Researcher: The target is a helix-turn-helix transcriptional regulator from an unclassified Paenibacillus: MTNQLTTREQYIQENTNAWSKRGAAFKERRTRMGLSRSRVAESIGTSESTLRRFELGYPVTRSELVARAYEIYLELWLQVVKDIELERGRFLIDQDADEAGKVTVTMREYKKVAEFDTGDAELNGKLAVAFCEGNGGGYGYAI

The starting antibody Fv, numbered sequentially along each chain, is: VH: QVQLVQSGAEVKKPGASVKVSCETSGYTFTNYYISWVRQAPGHGLEWMGWINPNSGNTNYAQKLQGRVTMTTDTSTSTAYMELRSLRSDDTAVYYCARMYWFAGLMDYWGQGTLVTVSS VL: DIQMTQSPSSVSASVGDRVTITCRASQGVHDFLAWFQHKPGKAPKLLIYAATLLLSGVPSRFSGSGSGTDFTLTISSLQPEDFATYYCQQSRRGTFTFGQGTRLEIK

Backbone model:
């Protein structure tokens, strides 16, 4: 091995690969959730630069504590998002094209709470959105 | 359905106190903080403070420290905001809002309570 | 205290216009930034939290961007119901500060 690494260089390379796989997974989850690195870093009691190094797979002090705090934070944030969706996204707008564009609004527990059948599918959709917004709820469309 | 219903409008003289109530329903009262926000005529929104209904812990805006007291009654799921030593510039619409402590979100708001301070 | 300064103070615009409102923090607030819509006689309405996350049920024409000290709310195609006053609000470290507001008016 004419260009062989020193034992120290080989150790660093091997650990960097293992660390970067874990760090990249956390970074992917964080970015998918729309959270900044600086928010997470401050919230778990570390610096943004430390968290950046952790995400890239560089050595960090107490990396297992950082990993555990990161995991807990993301799980708690996911719970906030789920609570929001449960309370604000409780309505489903279901447009049935076979019924001349009739639009129904149901609660996510499959309870019909309104129905709009004006003969104009676009108007029906606008009325359904207005109903959801007027009753303090968010909405999604049934697929 | 989450709902926050506030007490009615009040007219006060300078030096008096006012206590606004905020009755909540549709969620577990002790799981969320209550934040108070006011808006004086011709002005923007001003955060006044928050209270944790579970512990009674509060955090008040520095400008109002010493004049404001926030309390809750868990048996009626009601929050209260008392502002003392009223001045004419305390004339405002006062809002309560439910707050996710972890995320700092004020997602549901009361209808507002007009407090008029005039001599 | 972290002060929040909005710009402009008011915007006159027509239906269909793209509107951009900015908010600047006196200190870094990471992404601890929310946007509210406020219409006369109504309670404020949360639109965006964590600087960029759209609250469920808010129309997708609203978007937020920025981090640290500089933030932007954009309405991509203005609708008649969007004429209101808009506020940014920081929430770093458990204290809250609103911007002074931006009034969006019909042209």
């Amino acid at each position: 091995m004419t260009n062989q690494l020193t034992t120290r260089e080989q150790y660093i390379q091997e650990n960097t690969n293992a660390w970067s796989k874990r760090g990249a997974a956390f970074k992917e989850r964080r970015t998918r959730m729309g959270l900044s690195r600086s928010r997470v870093a401050e919230s778990i009691g570390t610096s943004e630069s430390t968290l950046r190094r952790f995400e890239l797979g560089y050595p960090v002090t107490r990396s297992e504590l950082v990993a555990r705090a990161y995991e807990i934070y993301l799980e708690l944030w996911l719970q906030v998002v789920k609570d929001i969706e449960l309370e604000r996204g409780r309505f489903l707008i279901d447009q049935d094209a076979d019924e001349a564009g009739k639009v129904t609004v149901t609660m996510r527990e499959y309870k019909k709470v309104a129905e709009f059948d004006t003969g104009d599918a676009e108007l029906n959709g606008k009325l359904a959105v207005a109903f959801c917004e007027g009753n303090g709820g968010g909405y999604g469309y049934a697929i | 359905q989450v709902q926050l219903v506030q007490s009615g409008a009040e007219v006060k003289k300078p030096g008096a106190s006012v206590k606004v109530s905020c009755e909540t329903s549709g969620y577990t009262f002790t799981n969320y903080y209550i934040s108070w926000v006011r808006q004086a005529p011709g002005h923007g929104l001003e955060w006044m403070g928050w209270i944790n209904p579970n512990s009674g812990n509060t955090n008040y805006a520095q400008k109002l420290q010493g004049r404001v007291t926030m309390t809750t009654d868990t048996s009626t799921s009601t929050a209260y905001m008392e502002l003392r030593s009223l001045r004419s510039d305390d004339t405002a619409v006062y809002y309560c809002a439910r707050m996710y402590w972890f995320a700092g979100l004020m997602d549901y708001w009361g209808q507002g309570t007009l407090v008029t301070v005039s001599s | 205290d972290i002060q929040m300064t909005q710009s402009p103070s008011s915007v006159s615009a027509s239906v269909g216009d793209r509107v951009t409102i900015t908010c600047r923090a006196s200190q870094g607030v990471h992404d601890f930034l929310a946007w509210f819509q406020h219409k006369p006689g109504k309670a404020p309405k949360l639109l965006i939290y964590a600087a960029t996350l759209l609250l469920s049920g808010v129309p997708s024409r609203f978007s937020g961007s920025g981090s640290g000290t500089d933030f932007t709310l954009t309405i991509s195609s203005l609708q008649p119901e969007d004429f209101a006053t808009y506020y940014c609000q920081q929430s770093r470290r458990g204290t809250f500060t609103f911007g002074q507001g931006t009034r969006l008016e019909i042209k």

Modeller: All structures and outcomes here are a structural model's predictions, plausible but untested by experiment.

Researcher: What does light-chain L55S do?

Modeller: The leucine, in CDR-L2, rests against target I84 and R88. The calculation rates the mutant about level with the starting design, which remains the incumbent. Serine only grazes target R88, and the pose shifts: heavy-chain R98 trades its salt bridge with target E87 for one with D83, and heavy-chain Y32 gains hydrogen bonds to target Q79 and D83. These may offset the lost packing.

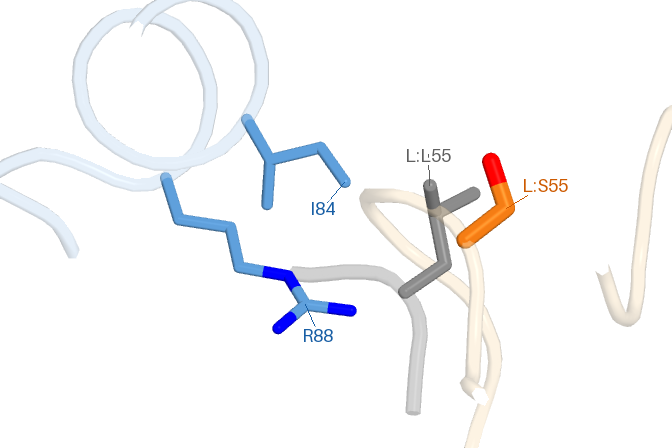
Light-chain L55S beside target I84 and R88, with the old side chain gray, the new one orange and target residues blue. Only one of the repeated predictions is pictured each time, with dashes for its possible hydrogen bonds; a bond that most other predictions lack is treated as absent in the text.

Researcher: And heavy-chain R98N?

Modeller: This CDR-H3 arginine forms a salt bridge with target E87. The mutant is strongly disfavored by the calculation and has no reliable pose. Asparagine is short and neutral, so it probably leaves that glutamate uncompensated near the binder's own acidic heavy-chain D107.

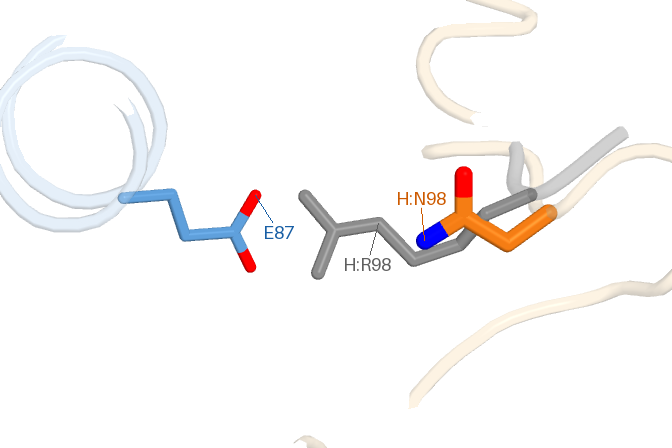
Heavy-chain R98N with target E87.

Researcher: What about heavy-chain F102L?

Modeller: The phenylalanine, in CDR-H3, lies against target Y73, L76 and W77. This mutant is expected to be a stronger binder and becomes the incumbent. Leucine keeps those contacts and adds target V80, while heavy-chain Y32 gains a hydrogen bond to target D83. A branched aliphatic side chain may fit this hydrophobic helix face better than a flat ring.

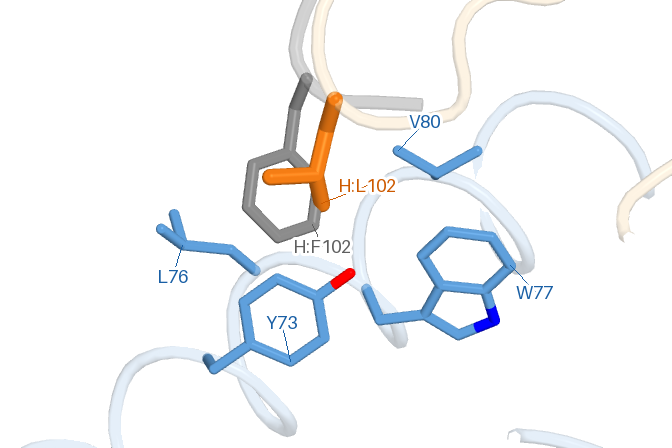
Heavy-chain F102L with target Y73, L76, W77 and V80.

Researcher: How do heavy-chain Y32L and L102V fare together?

Modeller: The tyrosine, in CDR-H1, supplies that hydrogen bond to target D83, and the leucine covers target Y73, L76, W77 and V80. Predicted binding is about the same, so the incumbent stays. Heavy-chain L32 makes no lasting contact, the valine misses target V80, and light-chain Y49 loses target I84. Those contacts seem dispensable while an aliphatic residue covers the rest of the patch.

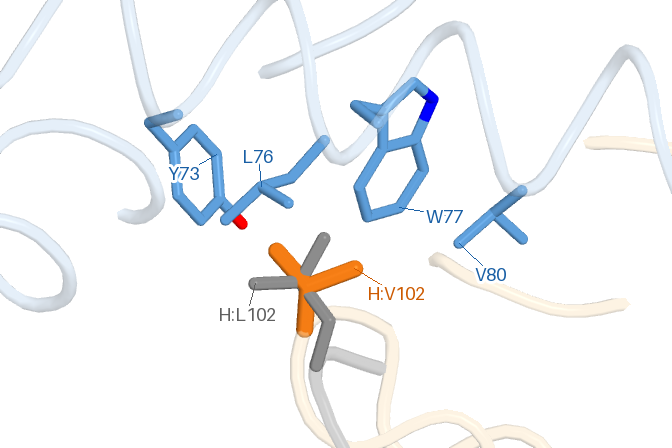
Heavy-chain L102V with target Y73, L76, W77 and V80.

Researcher: What happens with light-chain F32W?

Modeller: This CDR-L1 phenylalanine leans on target R39. The mutant is expected to be a much weaker binder, and its placement is too uncertain to assign contacts. The larger indole may crowd that arginine, which light-chain D31 also holds.

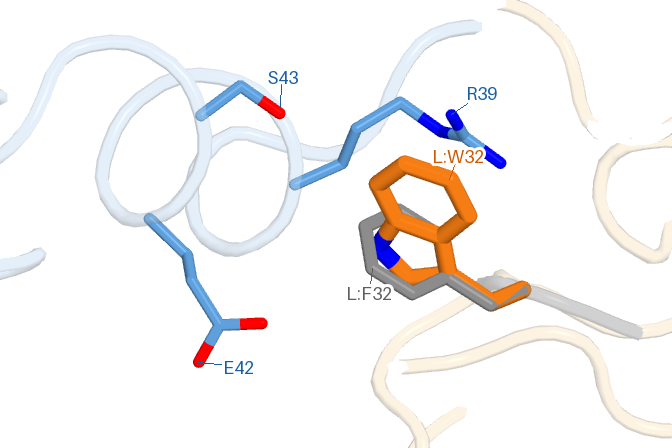
Light-chain F32W, overlaid on the incumbent's pose, with target R39, E42 and S43.

Researcher: And heavy-chain L102P?

Modeller: The leucine sits on target Y73, L76, W77 and V80. The calculation heavily disfavors proline here and finds no dependable pose. Since valine is tolerated, smaller size alone is an unlikely cause. Proline's constrained backbone may bend the loop away from the patch.

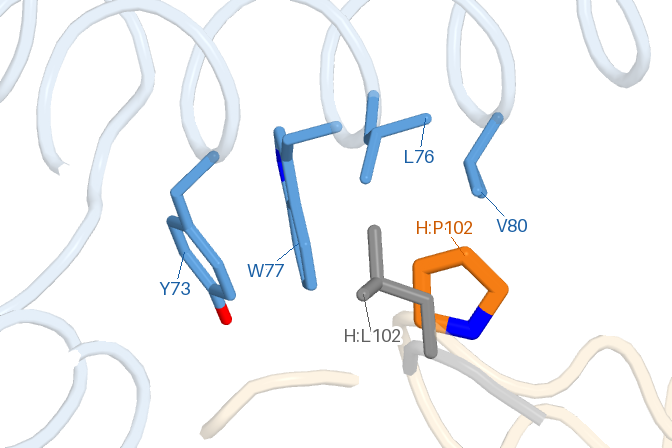
Heavy-chain L102P, overlaid on the incumbent's pose, with target Y73, L76, W77 and V80.

Researcher: What does heavy-chain Y108D do?

Modeller: The tyrosine, at the end of CDR-H3, lies against target R88. The calculation has no clear preference, and the incumbent stands. Aspartate sits near the like charge of target E87, while heavy-chain V2 gains packing with target E87 and light-chain S56 with target E85. The gains and penalties may cancel.

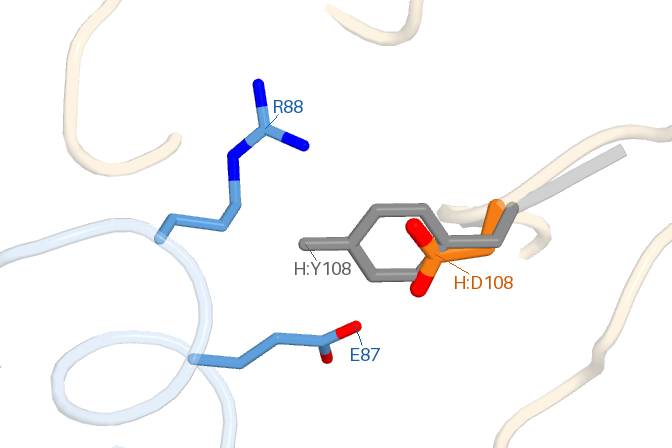
Heavy-chain Y108D with target E87 and R88.

Researcher: How about light-chain L55D?

Modeller: The leucine contacts target I84 and R88. A far weaker binder is expected, with no trustworthy pose. Serine is tolerated here in the starting design, so lost packing is probably not the whole cause. A negative charge may be costly beside the target's hydrophobic I84 and acidic E85, even with its R88 nearby.

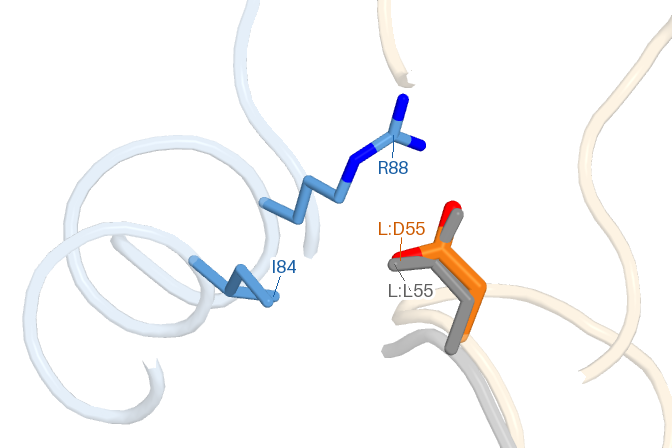
Light-chain L55D, overlaid on the incumbent's pose, with target I84 and R88.

Researcher: And light-chain D31S?

Modeller: This CDR-L1 aspartate hydrogen-bonds to the backbone and side chain of target S36, forms a salt bridge with target R39, and nestles against both. The substitution is strongly disfavored by the calculation, leaving the pose unresolved. Serine lacks the charge and has less reach, so it probably cannot sustain this network.

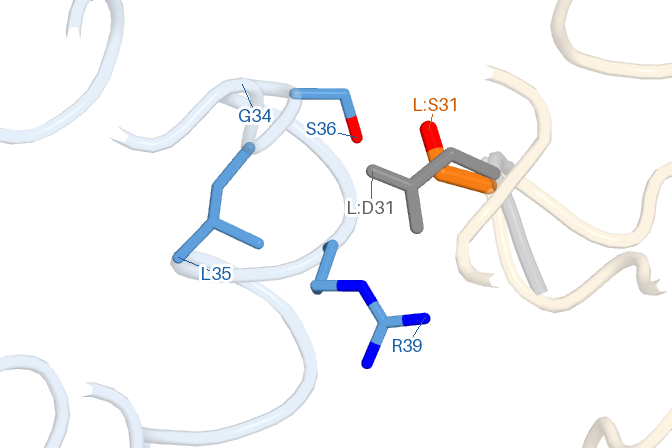
Light-chain D31S, overlaid on the incumbent's pose, with target G34, L35, S36 and R39.

Researcher: What about heavy-chain G104E with light-chain L55F?

Modeller: The glycine, in CDR-H3, has no stable target contact, and the leucine touches target I84 and R88. The pair is favored by the calculation, giving a new incumbent. Glutamate forms a salt bridge with target R39, and phenylalanine keeps the leucine's partners. Hydrogen bonds from heavy-chain Y32 to target D83 and from the heavy-chain D107 backbone to target R88 disappear, as does light-chain Y49's contact with target I84. The added charge pair, the broader ring or both could explain the gain.

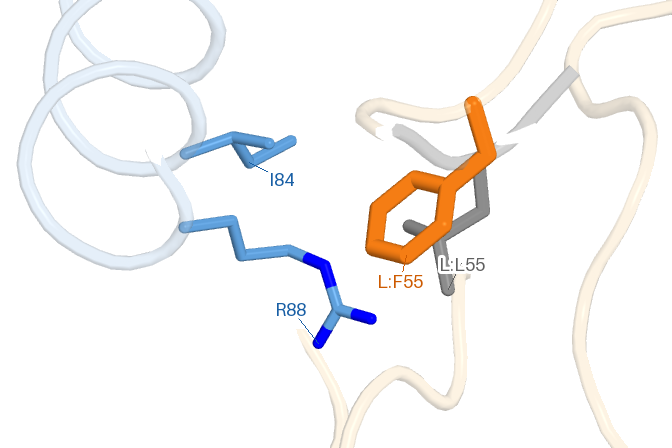
Light-chain L55F with target I84 and R88.

Researcher: What happens with heavy-chain A103P?

Modeller: This CDR-H3 alanine touches target W77. The mutant is expected to bind more strongly and takes over as incumbent. Proline covers target W77 and V80, while heavy-chain L102 gives up the latter. Heavy-chain V2 now meets target E87, and light-chain S56 hydrogen-bonds to target E85. The ring probably adds nonpolar surface and steadies the loop, whose shape seems to accept proline here though not one position earlier.

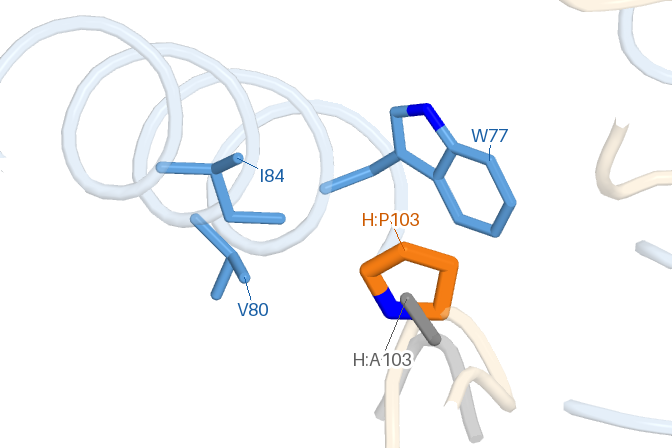
Heavy-chain A103P with target W77, V80 and I84.

Researcher: And heavy-chain W101R?

Modeller: Although in CDR-H3, this tryptophan makes no consistent contact with the target. Expected binding is essentially unchanged, so the incumbent is kept. Arginine finds no steady partner either, which probably explains why so large a chemical change matters so little.

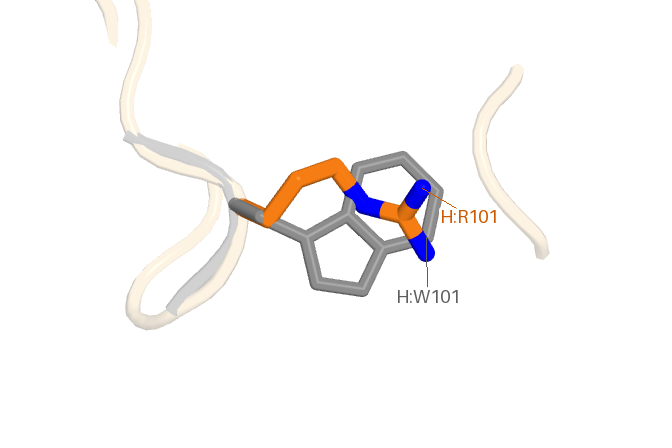
Heavy-chain W101R, with the incumbent overlaid on the mutant's pose.

Researcher: What if heavy-chain W101R comes with heavy-chain L105I?

Modeller: The tryptophan has no regular target partner, and the leucine, also in CDR-H3, only brushes target I84. The calculation puts this mutant on a par with the incumbent, and neither substitution is retained. Arginine stays unengaged and isoleucine makes the same glancing contact, so the interface appears little altered.

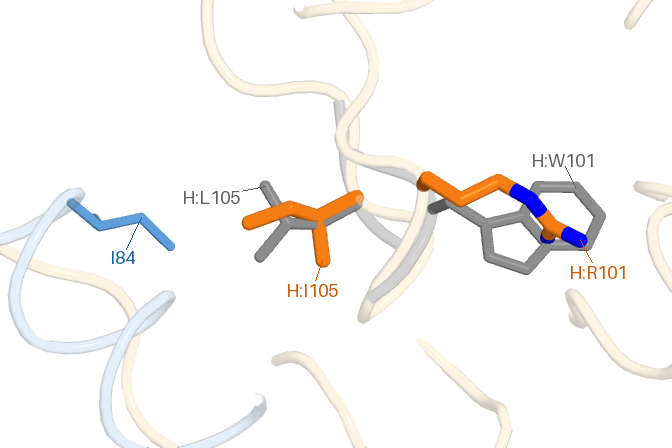
Heavy-chain L105I and W101R with target I84.

Researcher: How do light-chain D31Y and R93H fare?

Modeller: The aspartate holds target S36 and R39, while the arginine, in CDR-L3, forms a salt bridge with target E42. This mutant is expected to be a much weaker binder, and no credible pose emerges. Both charge pairs are probably lost, and tyrosine adds bulk. Given light-chain D31S, losing the aspartate could suffice, but the histidine's share is unknown.

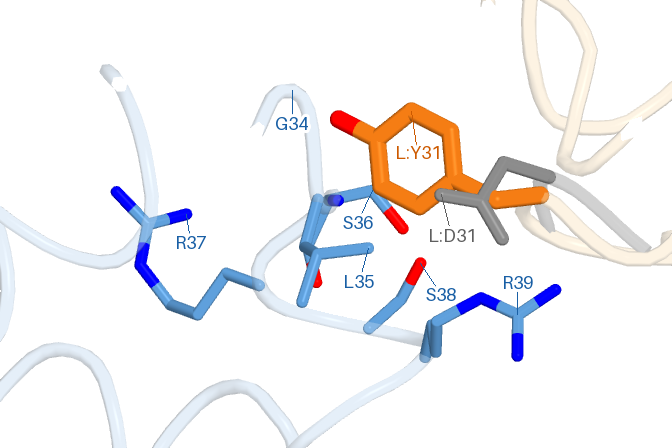
Light-chain D31Y, overlaid on the incumbent's pose, with target G34 through R39.

Researcher: And heavy-chain L105I alone?

Modeller: The leucine just skims target I84. The mutant is neither favored nor disfavored by the calculation, and the incumbent remains. Isoleucine skims the same residue, suggesting that branching matters little at so marginal a contact.

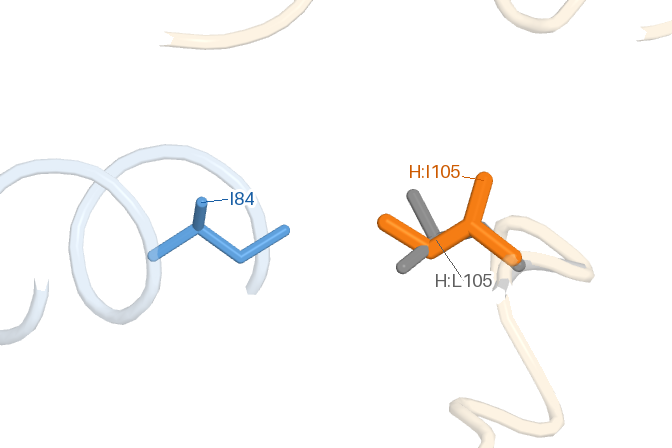
Heavy-chain L105I with target I84.

Researcher: What about heavy-chain Y108E with light-chain Y49I?

Modeller: In the incumbent, heavy-chain Y108 lightly touches target E87 and R88, and light-chain Y49, a framework residue, rests on target W77. The pair is disfavored by the calculation and is not kept. Glutamate forms a salt bridge with target R88, whose backbone gains a hydrogen bond from light-chain S56. However, isoleucine loses target W77, heavy-chain V2 leaves target E87, and light-chain R93 loses its bridge to target E42. Since heavy-chain Y108D is tolerated in an earlier incumbent, the lost aromatic packing on target W77 is a plausible cause, though neither substitution is isolated.

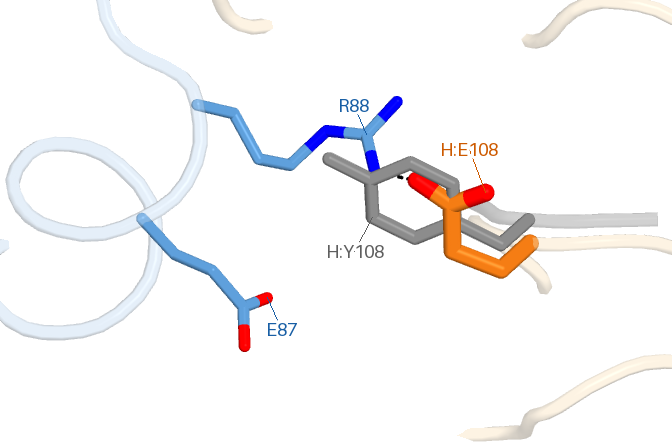
Heavy-chain Y108E with target E87 and R88.

Researcher: Which design is best overall?

Modeller: The one carrying heavy-chain F102L, A103P and G104E with light-chain L55F. It is expected to be a far stronger binder than the start, and its interface is predicted with confidence. Its sequence is: VH: QVQLVQSGAEVKKPGASVKVSCETSGYTFTNYYISWVRQAPGHGLEWMGWINPNSGNTNYAQKLQGRVTMTTDTSTSTAYMELRSLRSDDTAVYYCARMYWLPELMDYWGQGTLVTVSS VL: DIQMTQSPSSVSASVGDRVTITCRASQGVHDFLAWFQHKPGKAPKLLIYAATLLFSGVPSRFSGSGSGTDFTLTISSLQPEDFATYYCQQSRRGTFTFGQGTRLEIK

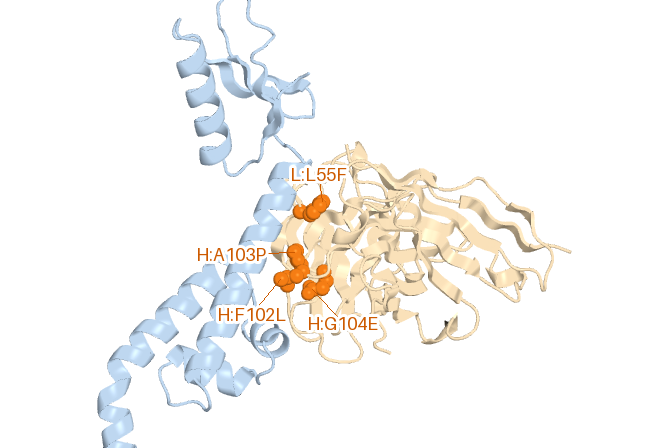
The whole final complex, with the target pale blue, the binder pale orange and side chains that differ from the start as orange spheres.

Researcher: What does this target want from a binder?

Modeller: The predictions favor a hydrophobic center flanked by matched charges. Target Y73, L76, W77 and V80 suit compact nonpolar side chains, here heavy-chain L102 and P103. Aromatic rings extend that cover: heavy-chain Y100 on target V80 and I84, light-chain Y49 on target W77, and light-chain F55 on target I84 and R88.

On one flank, the favored design meets target R39 with the acids of light-chain D31 and heavy-chain E104, and target E42 with light-chain H30, R92 and R93. On the other, heavy-chain R98 pairs with target E87. The support for heavy-chain E104 and light-chain F55 applies only to the two together.

The predictions argue against giving up the charge of heavy-chain R98 or light-chain D31, enlarging light-chain F32 to tryptophan, or placing aspartate at light-chain 55 or proline at heavy-chain 102. Heavy-chain 101, 105 and 108 appear more forgiving, but the substitutions there bring no predicted gain.